Substitutions in a minibinder against GemA

The target is the GemA protein from Hyphomicrobiales.

Target sequence: MTPKQIALIKVAKRQLGLTDDQYRALLLWAGGVESAKDLDAAGFERVMGYLTRLGFKSDWSKRTFGNRPGMASPKQVDLIRDLWRDYSGADDDAALGRWLERSYGVSSLRFLDAPAAQKAITGLRAMTRRKVARTA

Starting binder sequence: SEEEDEEERKRELEHFRRQFERHLENSDFSEEDKKLLRIIFKFFFKMLELAMKQGETAQEFLNQLEEMEALSPDPELARKFIEVLRKA

The two are predicted to dock like this:
């Protein structure tokens, strides 16, 4: 961990108003450590991901998690495509777009915000489970 | 009303906290693990509170537990935590 990275985490703790107990819990849960200085690169990214989800805004979070703030992340987009393929049996982005428009009022994945993306992920998993149960 | 919605949210959060502690106390986990899980719960409870203020239900937030487990650097501890959460 660099001093700049440690300072960024401390700024986030102060900005979000995290208590010392909440901060310790974040380091243990997301980083597996008791002190920010002991984070590895993957741990730092996980910690910053949670801080960004809680509302922390910085140049780092804009580059890594919010290239479109409030919108679906690239990983959420990829996961939705994978789940659609599993449910529908085809890589058909046009069909996915029509489903998104009917279900969420958006014409493509690029317009889906992060909360709706999570709901779509959860919904597609349930749809696949229900489809499998019917054909079993 | 907004006041009724806030009061219901507070009741649901407090119920969830009490159920988490009850299930944790009744678990077979070591006392060291229980201490760690209580600490982790403090951060998780903050996340849940903020999610519900943004309009998520507690159930919608909990449905993401699989993804939260996959993000943990300690998968054994994460499984224990999620086990208690799912009972709550």
């Amino acid at each position: 961990m660099t001093p700049k990275q440690i300072a960024l985490i401390k700024v986030a703790k102060r900005q979000l108003g995290l208590t010392d107990d909440q901060y310790r819990a974040l380091l243990l849960w997301a980083g597996g450590v008791e002190s920010a200085k002991d984070l590895d690169a993957a741990g730092f990214e996980r910690v910053m991901g949670y801080l960004t989800r809680l509302g922390f805004k910085s140049d780092w979070s804009k580059r890594t998690f919010g290239n479109r703030p409030g919108m679906a992340s690239p990983k959420q987009v990829d996961l939705i495509r994978d789940l659609w393929r599993d449910y529908s049996g085809a890589d058909d982005d046009a069909a996915l777009g029509r489903w998104l428009e009917r279900s969420y009022g958006v014409s493509s994945l690029r317009f889906l915000d992060a909360p709706a993306a999570q709901k779509a992920i959860t919904g597609l998993r349930a749809m696949t489970r229900r489809k499998v149960a019917r054909t079993a | 009303s907004e006041e009724e919605d806030e009061e219901e949210r507070k009741r649901e959060l407090e119920h969830f906290r009490r159920q988490f502690e009850r299930h944790l106390e009744n678990s077979d986990f070591s006392e060291e693990d229980k201490k760690l899980l209580r600490i982790i719960f403090k951060f998780f409870f903050k996340m849940l509170e903020l999610a519900m203020k943004q309009g998520e239900t507690a159930q919608e937030f909990l449905n993401q537990l699989e993804e939260m487990e996959a993000l943990s650097p300690d998968p054994e501890l994460a499984r224990k935590f999620i086990e208690v959460l799912r009972k709550a």

All structures and binding changes described here are computed predictions, not experimental observations.

1. Q: Is the binder mutant K46E/E66R predicted to improve on its parent, the starting design? A: No, it is a step backward. Binder K46, on helix 2, only grazes target Q22, and binder E66, on helix 3, has no stable target partner. The mutant cannot be placed reliably on the target. Both substitutions reverse a charge, but these sparse contacts do not explain the loss. The parent stays.

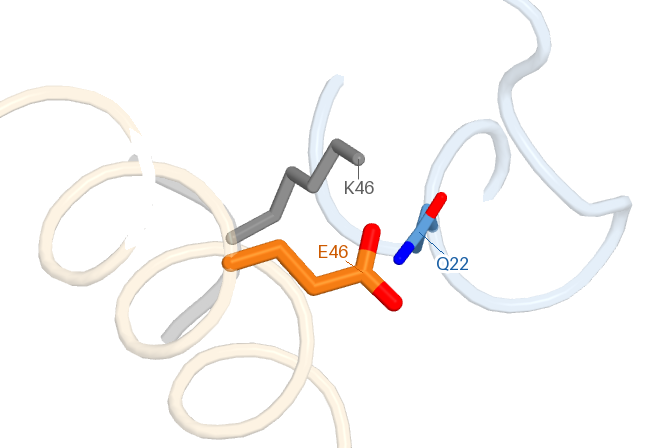
K46E overlaid on the parent's pose near target Q22, with the old side chain gray, the new one orange and target residues blue, as in all close-ups. Here and below, any dashes link polar atoms that lie close in one sampled model; the discussion ignores those that don't recur across predictions.

2. Q: Does M47Q/P73Q raise, lower or preserve predicted binding? A: It lowers it. In the parent, M47 on helix 2 rests against target Y50 and R53, while the binder's loop residue P73 lies against target A30, G31 and G32. No dependable binding arrangement emerges for the mutant. Polar glutamine may be a poor replacement at either packing site, and neither substitution is kept.

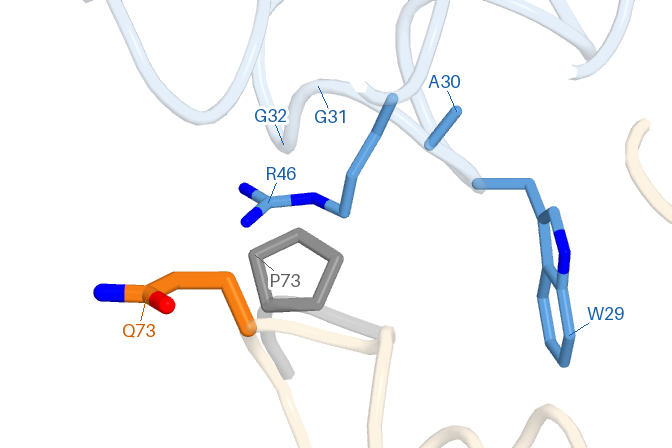
P73Q overlaid on the parent's pose, with target W29, A30, G31, G32 and R46.

3. Q: Is F43V/A78K a predicted gain or loss for binding? A: Seemingly neither; it is a wash. Binder F43, on helix 2, touches target A25, L26, Y50 and L54, whereas the smaller valine meets target Q22. Binder position 78, on helix 4, contacts target W29 either way. The binder shifts, losing the salt bridge from its K42 to target D21 but gaining contacts that may compensate, including a hydrogen bond from its S72 to the backbone of target W29. The parent stays.

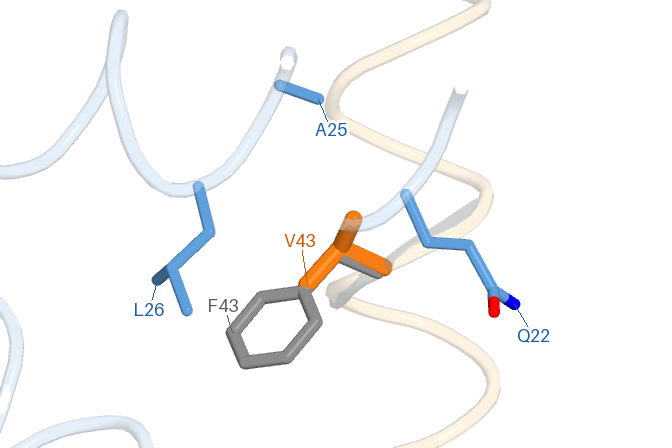
F43V with the parent overlaid on the new pose, beside target Q22, A25 and L26.

4. Q: Does F44I/S72Q reduce the binder's predicted affinity? A: No, it raises it. On binder helix 2, F44 has no consistent target contact, but I44 packs against target W29. In the binder's loop, S72 only brushes that tryptophan, while the longer Q72 lies against it and hydrogen-bonds to target Y50. The pose moves, and binder L65 also reaches target W29. Better enclosure of this large ring plausibly helps, though neither substitution can be credited alone. This mutant becomes the parent.

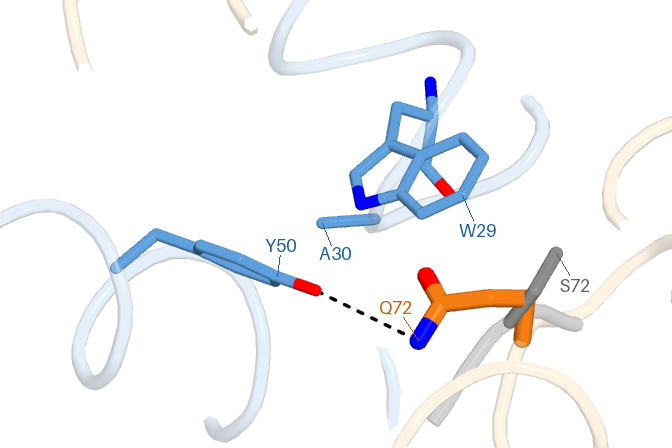
S72Q with target W29, A30 and Y50.

5. Q: How is predicted binding affected by Q64E/E69A? A: Positively. Both positions sit on binder helix 3. Q64 hydrogen-bonds to target R53, whereas the negatively charged E64 packs against that arginine and forms a salt bridge. Binder E69 has no lasting target partner, but A69 touches target W29. Charge pairing and added packing may together outweigh the contacts that binder P73 loses with target A30, G31 and G32. Both substitutions are carried forward.

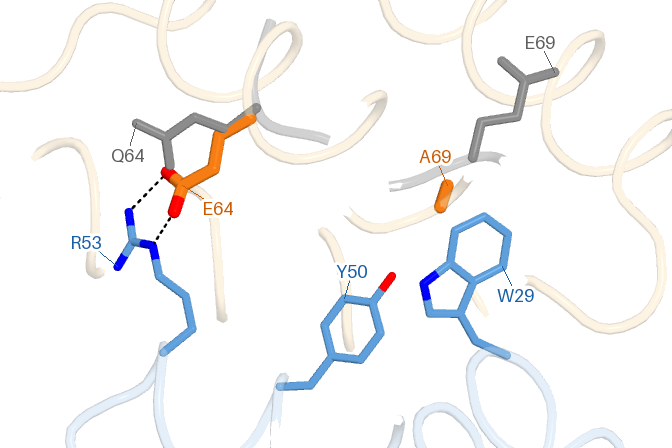
Q64E and E69A with the parent overlaid on the new pose, beside target W29, Y50 and R53.

6. Q: Is M47L/E56M predicted to be an improvement on the parent? A: No, it is a large step backward. Binder position 47 contacts target Y50 and L54 as either methionine or leucine. The binder's loop residue E56 forms a salt bridge with target R53, which M56 scarcely reaches. The pose shifts, bringing binder F43 against target Q22. Branched leucine may fit less well than flexible methionine, but this mutant cannot separate that effect from the lost salt bridge. The parent stays.

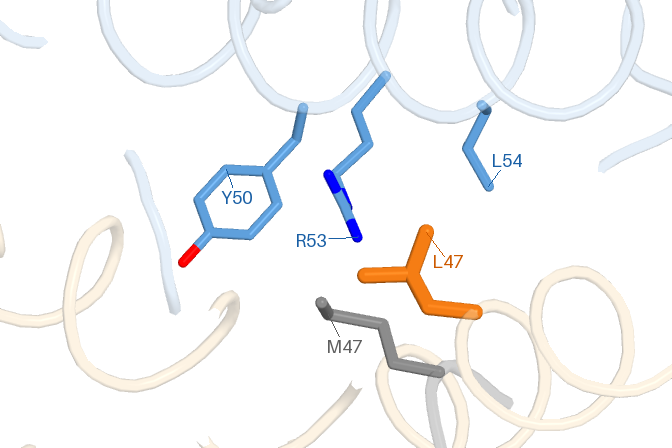
M47L with target Y50, R53 and L54.

7. Q: Does E64Y/Q72E raise, lower or preserve computed binding? A: It lowers it. Binder Y64 lies against target Y50 and R53 but gives up the salt bridge. Binder E72 gains one with target R46 and still hydrogen-bonds to target Y50, yet loses the bond to the backbone of target W29, probably because glutamate lacks glutamine's hydrogen-bond donor. The binder also shifts, and its M68 leaves target Y50 and R53. The new contacts apparently fail to repay these losses, and the parent stays.

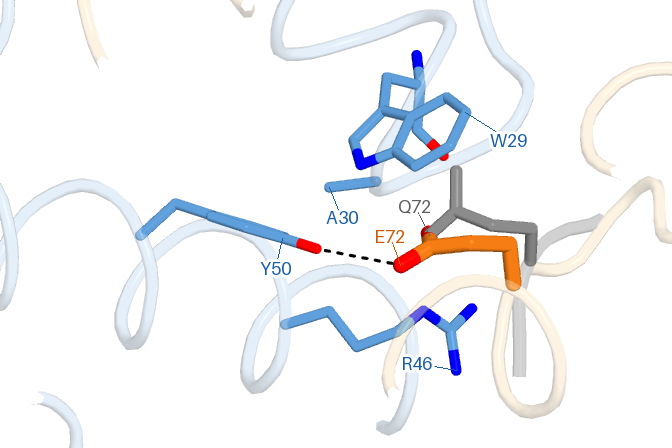
Q72E with the parent overlaid on the new pose, beside target W29, A30, R46 and Y50.

8. Q: Is M47Q/E64L a gain or a loss for modelled binding? A: Seemingly a large loss. The parent's M47 sits against target Y50 and L54, and its E64 pairs with target R53. The mutant has no trustworthy pose to inspect. It puts a polar amide at a hydrophobic contact and removes the charge facing an arginine, and either could be costly. Both substitutions are dropped.

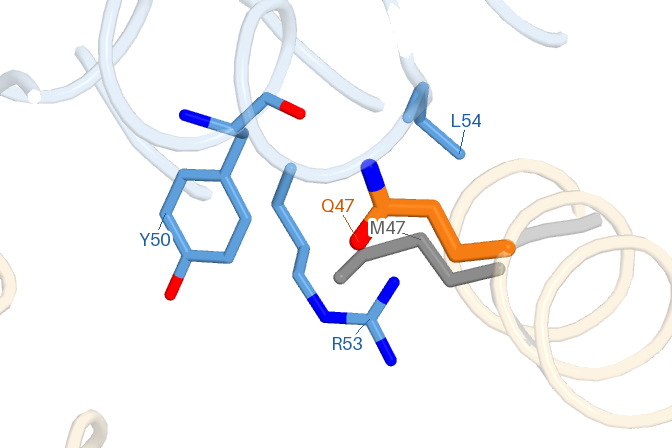
M47Q overlaid on the parent's pose, with target Y50, R53 and L54.

9. Q: Does I40F/A51S reduce the expected affinity for the target? A: No, it raises it. Both positions lie on binder helix 2. I40 contacts target W29, and the larger F40 spans target L28 as well. Binder A51 hardly meets target R53, whereas S51 hydrogen-bonds to it. Binder P73 also regains target A30. Broader hydrophobic coverage and the new polar contact may both contribute. This mutant becomes the parent.

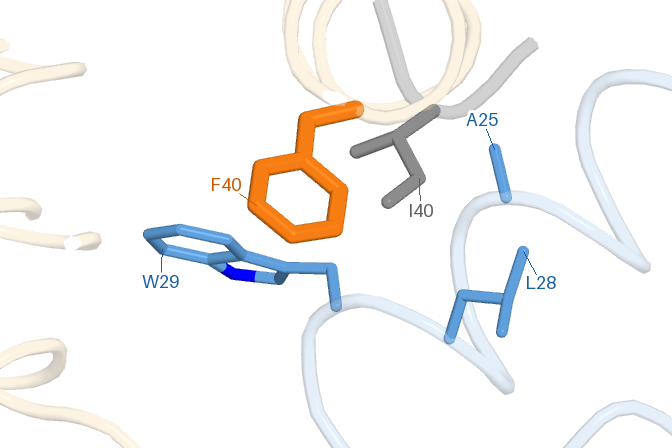
I40F with target A25, L28 and W29.

10. Q: How is computed binding affected by E67Y/A78W? A: Negatively, and by a wide margin. In the parent, E67 on helix 3 makes no persistent target contact, while A78 sits against target W29. The mutant's placement is uncertain. A bulky, rigid tryptophan at binder position 78 may crowd target W29 in a way that the flexible lysine of mutant 3 does not, although the substitution is not tested alone. The parent stays.

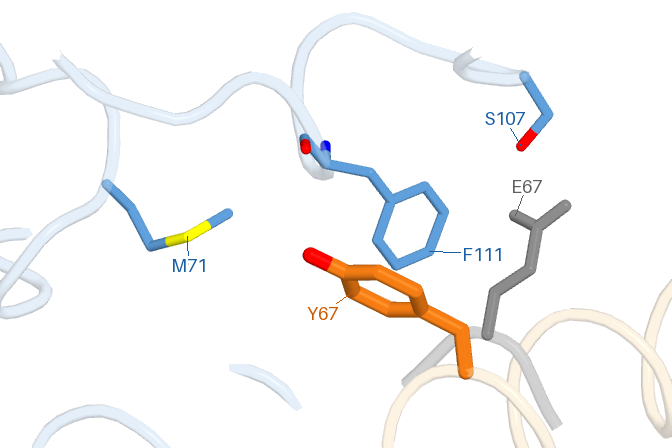
E67Y overlaid on the parent's pose, with target M71, S107 and F111.

11. Q: Is K42F/F43W predicted to improve on the parent? A: No, it is a major step backward. On binder helix 2, K42 forms a salt bridge with target D21, and F43 nestles among target A25, L26, Y50 and L54. No reliable complex is predicted for the mutant. Phenylalanine cannot replace the lysine's charge, and tryptophan may be too large for the neighbouring site. Neither substitution is kept.

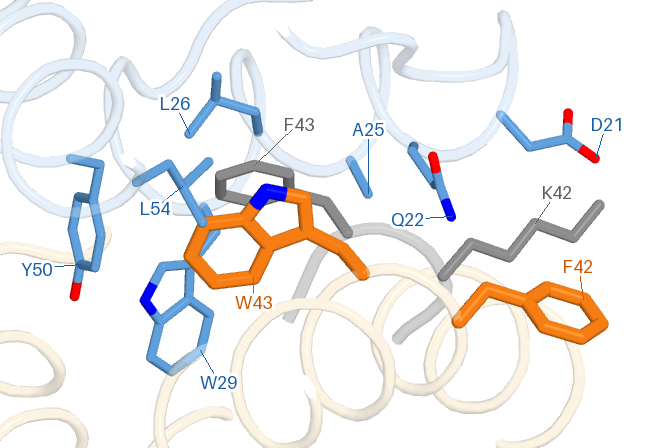
K42F and F43W with target D21, Q22, A25, L26, W29, Y50 and L54.

12. Q: Does E67M/L71I raise, lower or preserve predicted binding? A: It roughly preserves it. On binder helix 3, position 67 has no steady partner before or after. Binder L71 just grazes target R46, while I71 packs against it and hydrogen-bonds to it through the backbone. Losses elsewhere, including the bond from binder Q72 to the backbone of target W29, may cancel that benefit. The parent stays.

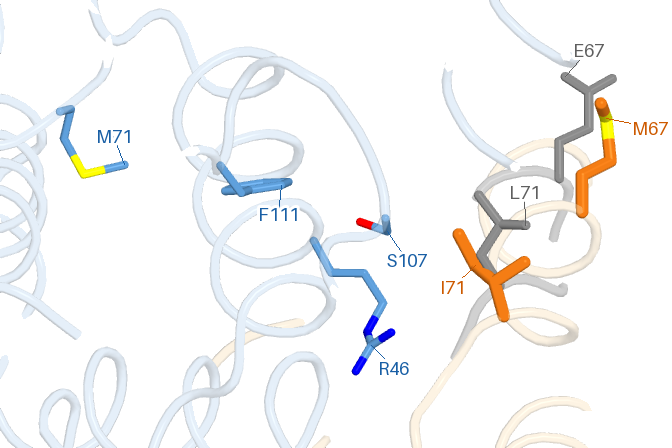
L71I and E67M with target R46, M71, S107 and F111.

13. Q: Is F43Y/E67A an expected gain or loss for binding? A: Seemingly a heavy loss. The mutant cannot be positioned with confidence. Because the parent's E67 has no stable target contact, suspicion falls on binder position 43. Tyrosine adds a hydroxyl that may lack room or a hydrogen-bond partner in the largely hydrophobic patch of target A25, L26, Y50 and L54. Both substitutions are dropped.

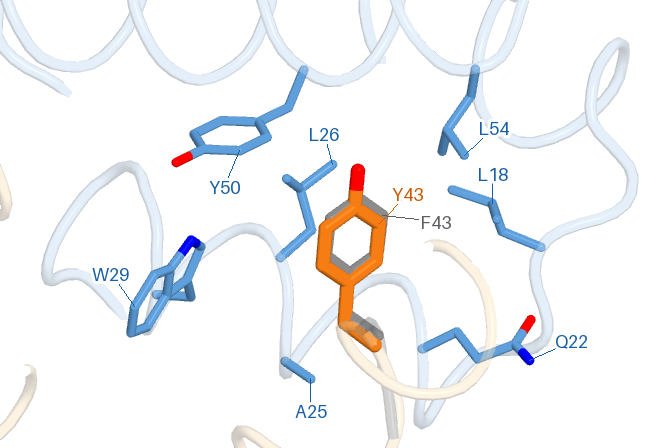
F43Y with target L18, Q22, A25, L26, W29, Y50 and L54.

14. Q: Does L50T reduce the binder's predicted affinity? A: No, it raises it. On binder helix 2, both leucine and the smaller, more polar threonine contact target L54. Elsewhere, binder P73 gains target G31, while binder K46 and A69 lose target Q22 and W29, respectively. The improvement belongs to this single substitution, but the contacts do not explain it. L50T is carried forward.

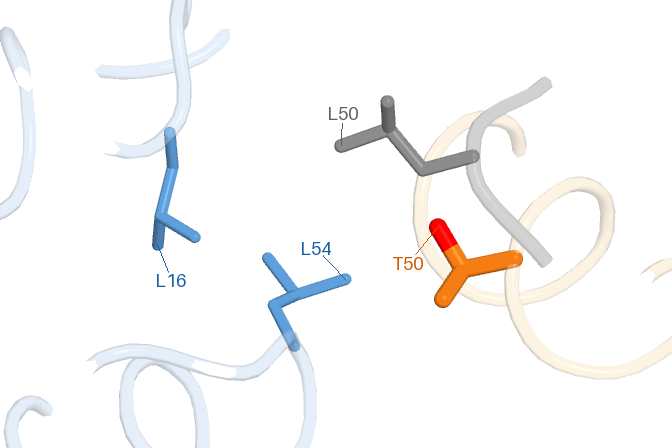
L50T with target L16 and L54.

15. Q: How is modelled binding affected by F43L/A78V? A: Very negatively. Binder L43 retains target A25 and L26 but falls short of target Y50 and L54. Binder V78 still touches target W29, as alanine does. Binder Q72 also loses its hold on target Y50, and binder I39 leaves target L28. Weaker packing around target Y50 is a plausible cause. Size at position 43 is not the whole story, since mutant 3 tolerates valine with a different parent and pose. The parent stays.

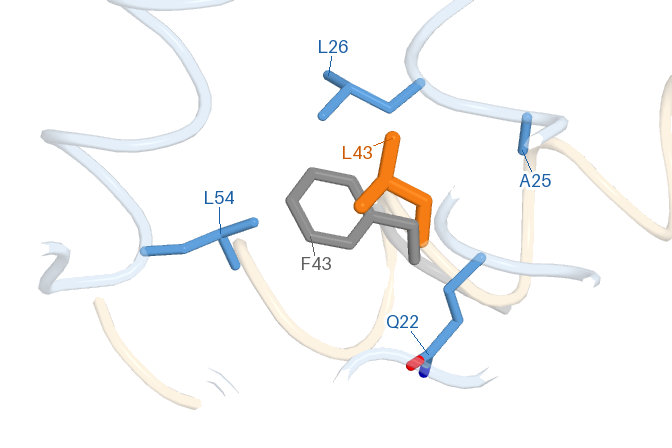
F43L with the parent overlaid on the new pose, beside target Q22, A25, L26 and L54.

16. Q: Is F40W/E56M predicted to be an improvement on the parent? A: Yes, it is an improvement. Binder W40 covers target L28 and W29, as phenylalanine does, but with a broader ring system. E56M removes a salt bridge to target R53, and binder K46 regains target Q22. The larger aromatic surface may supply the gain, though it is not isolated. E56M also occurs in mutant 6, which suggests that M47L is the likelier problem there. This mutant becomes the parent.

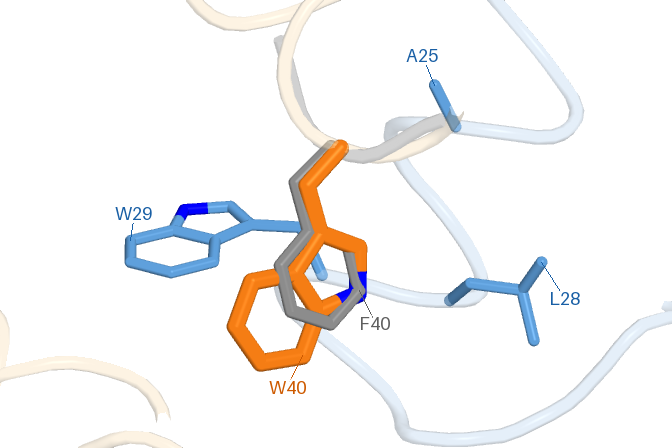
F40W with target A25, L28 and W29.

17. Q: Does E67Y/L71A raise, lower or preserve expected binding? A: It more or less preserves it. Binder Y67 only skims target P69 and G70, where E67 has no steady contact. Binder A71 loses leucine's packing against target P69 but keeps the backbone hydrogen bond to target R46, while binder L65 and A69 pick up target W29. The tolerance of E67Y here points toward A78W as the trouble in mutant 10. The parent stays.

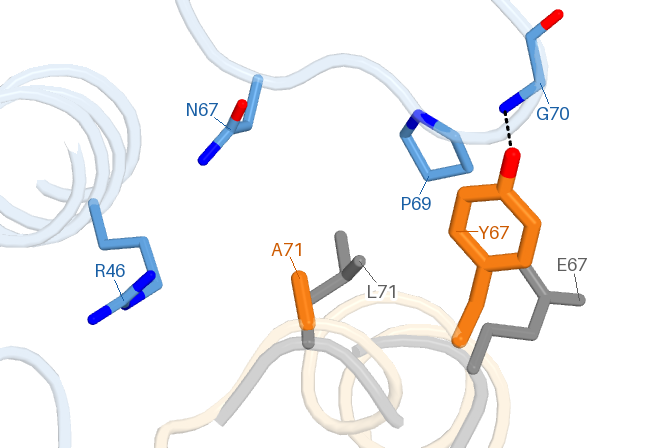
L71A and E67Y with target R46, N67, P69 and G70.

The best design overall is mutant 16, which carries I40W, F44I, L50T, A51S, E56M, Q64E, E69A and S72Q relative to the start. It is predicted to bind far better than the starting design, and its interface is modelled with confidence.

Final binder sequence: SEEEDEEERKRELEHFRRQFERHLENSDFSEEDKKLLRIWFKFIFKMLETSMKQGMTAQEFLNELEEMAALQPDPELARKFIEVLRKA

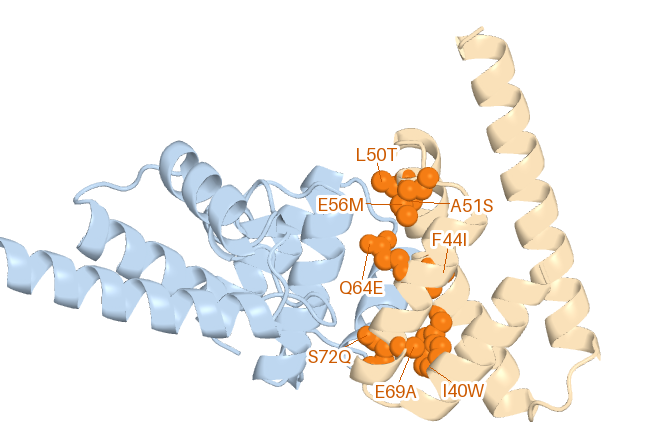
The whole final complex, with the target pale blue, the binder pale orange and side chains that differ from the start as orange spheres.

The predictions favor a binder that surrounds target W29 and covers the nearby hydrophobic patch of target A25, L26, Y50 and L54. Around the tryptophan, they favor a large aromatic residue at binder position 40, supported by I44, a small A78 and F81. On the patch, they favor phenylalanine at binder position 43, methionine at 47 and threonine over leucine at 50. Binder Q72 links these regions by hydrogen-bonding to target Y50 and the backbone of target W29, with binder P73 resting on target A30 through G32. Complementary charges complete the interface, with binder K42 facing target D21 and binder E64 facing target R53.

The predictions argue against tryptophan, tyrosine or leucine at binder position 43, glutamine or leucine at 47, tryptophan at 78, and hydrophobic replacements at 42 or 64. K46E, Q72E and P73Q also appear in weaker mutants. All these warnings are inferred from paired substitutions. Binder positions 67 and 71 appear more forgiving, accepting different side chains with little predicted gain or loss.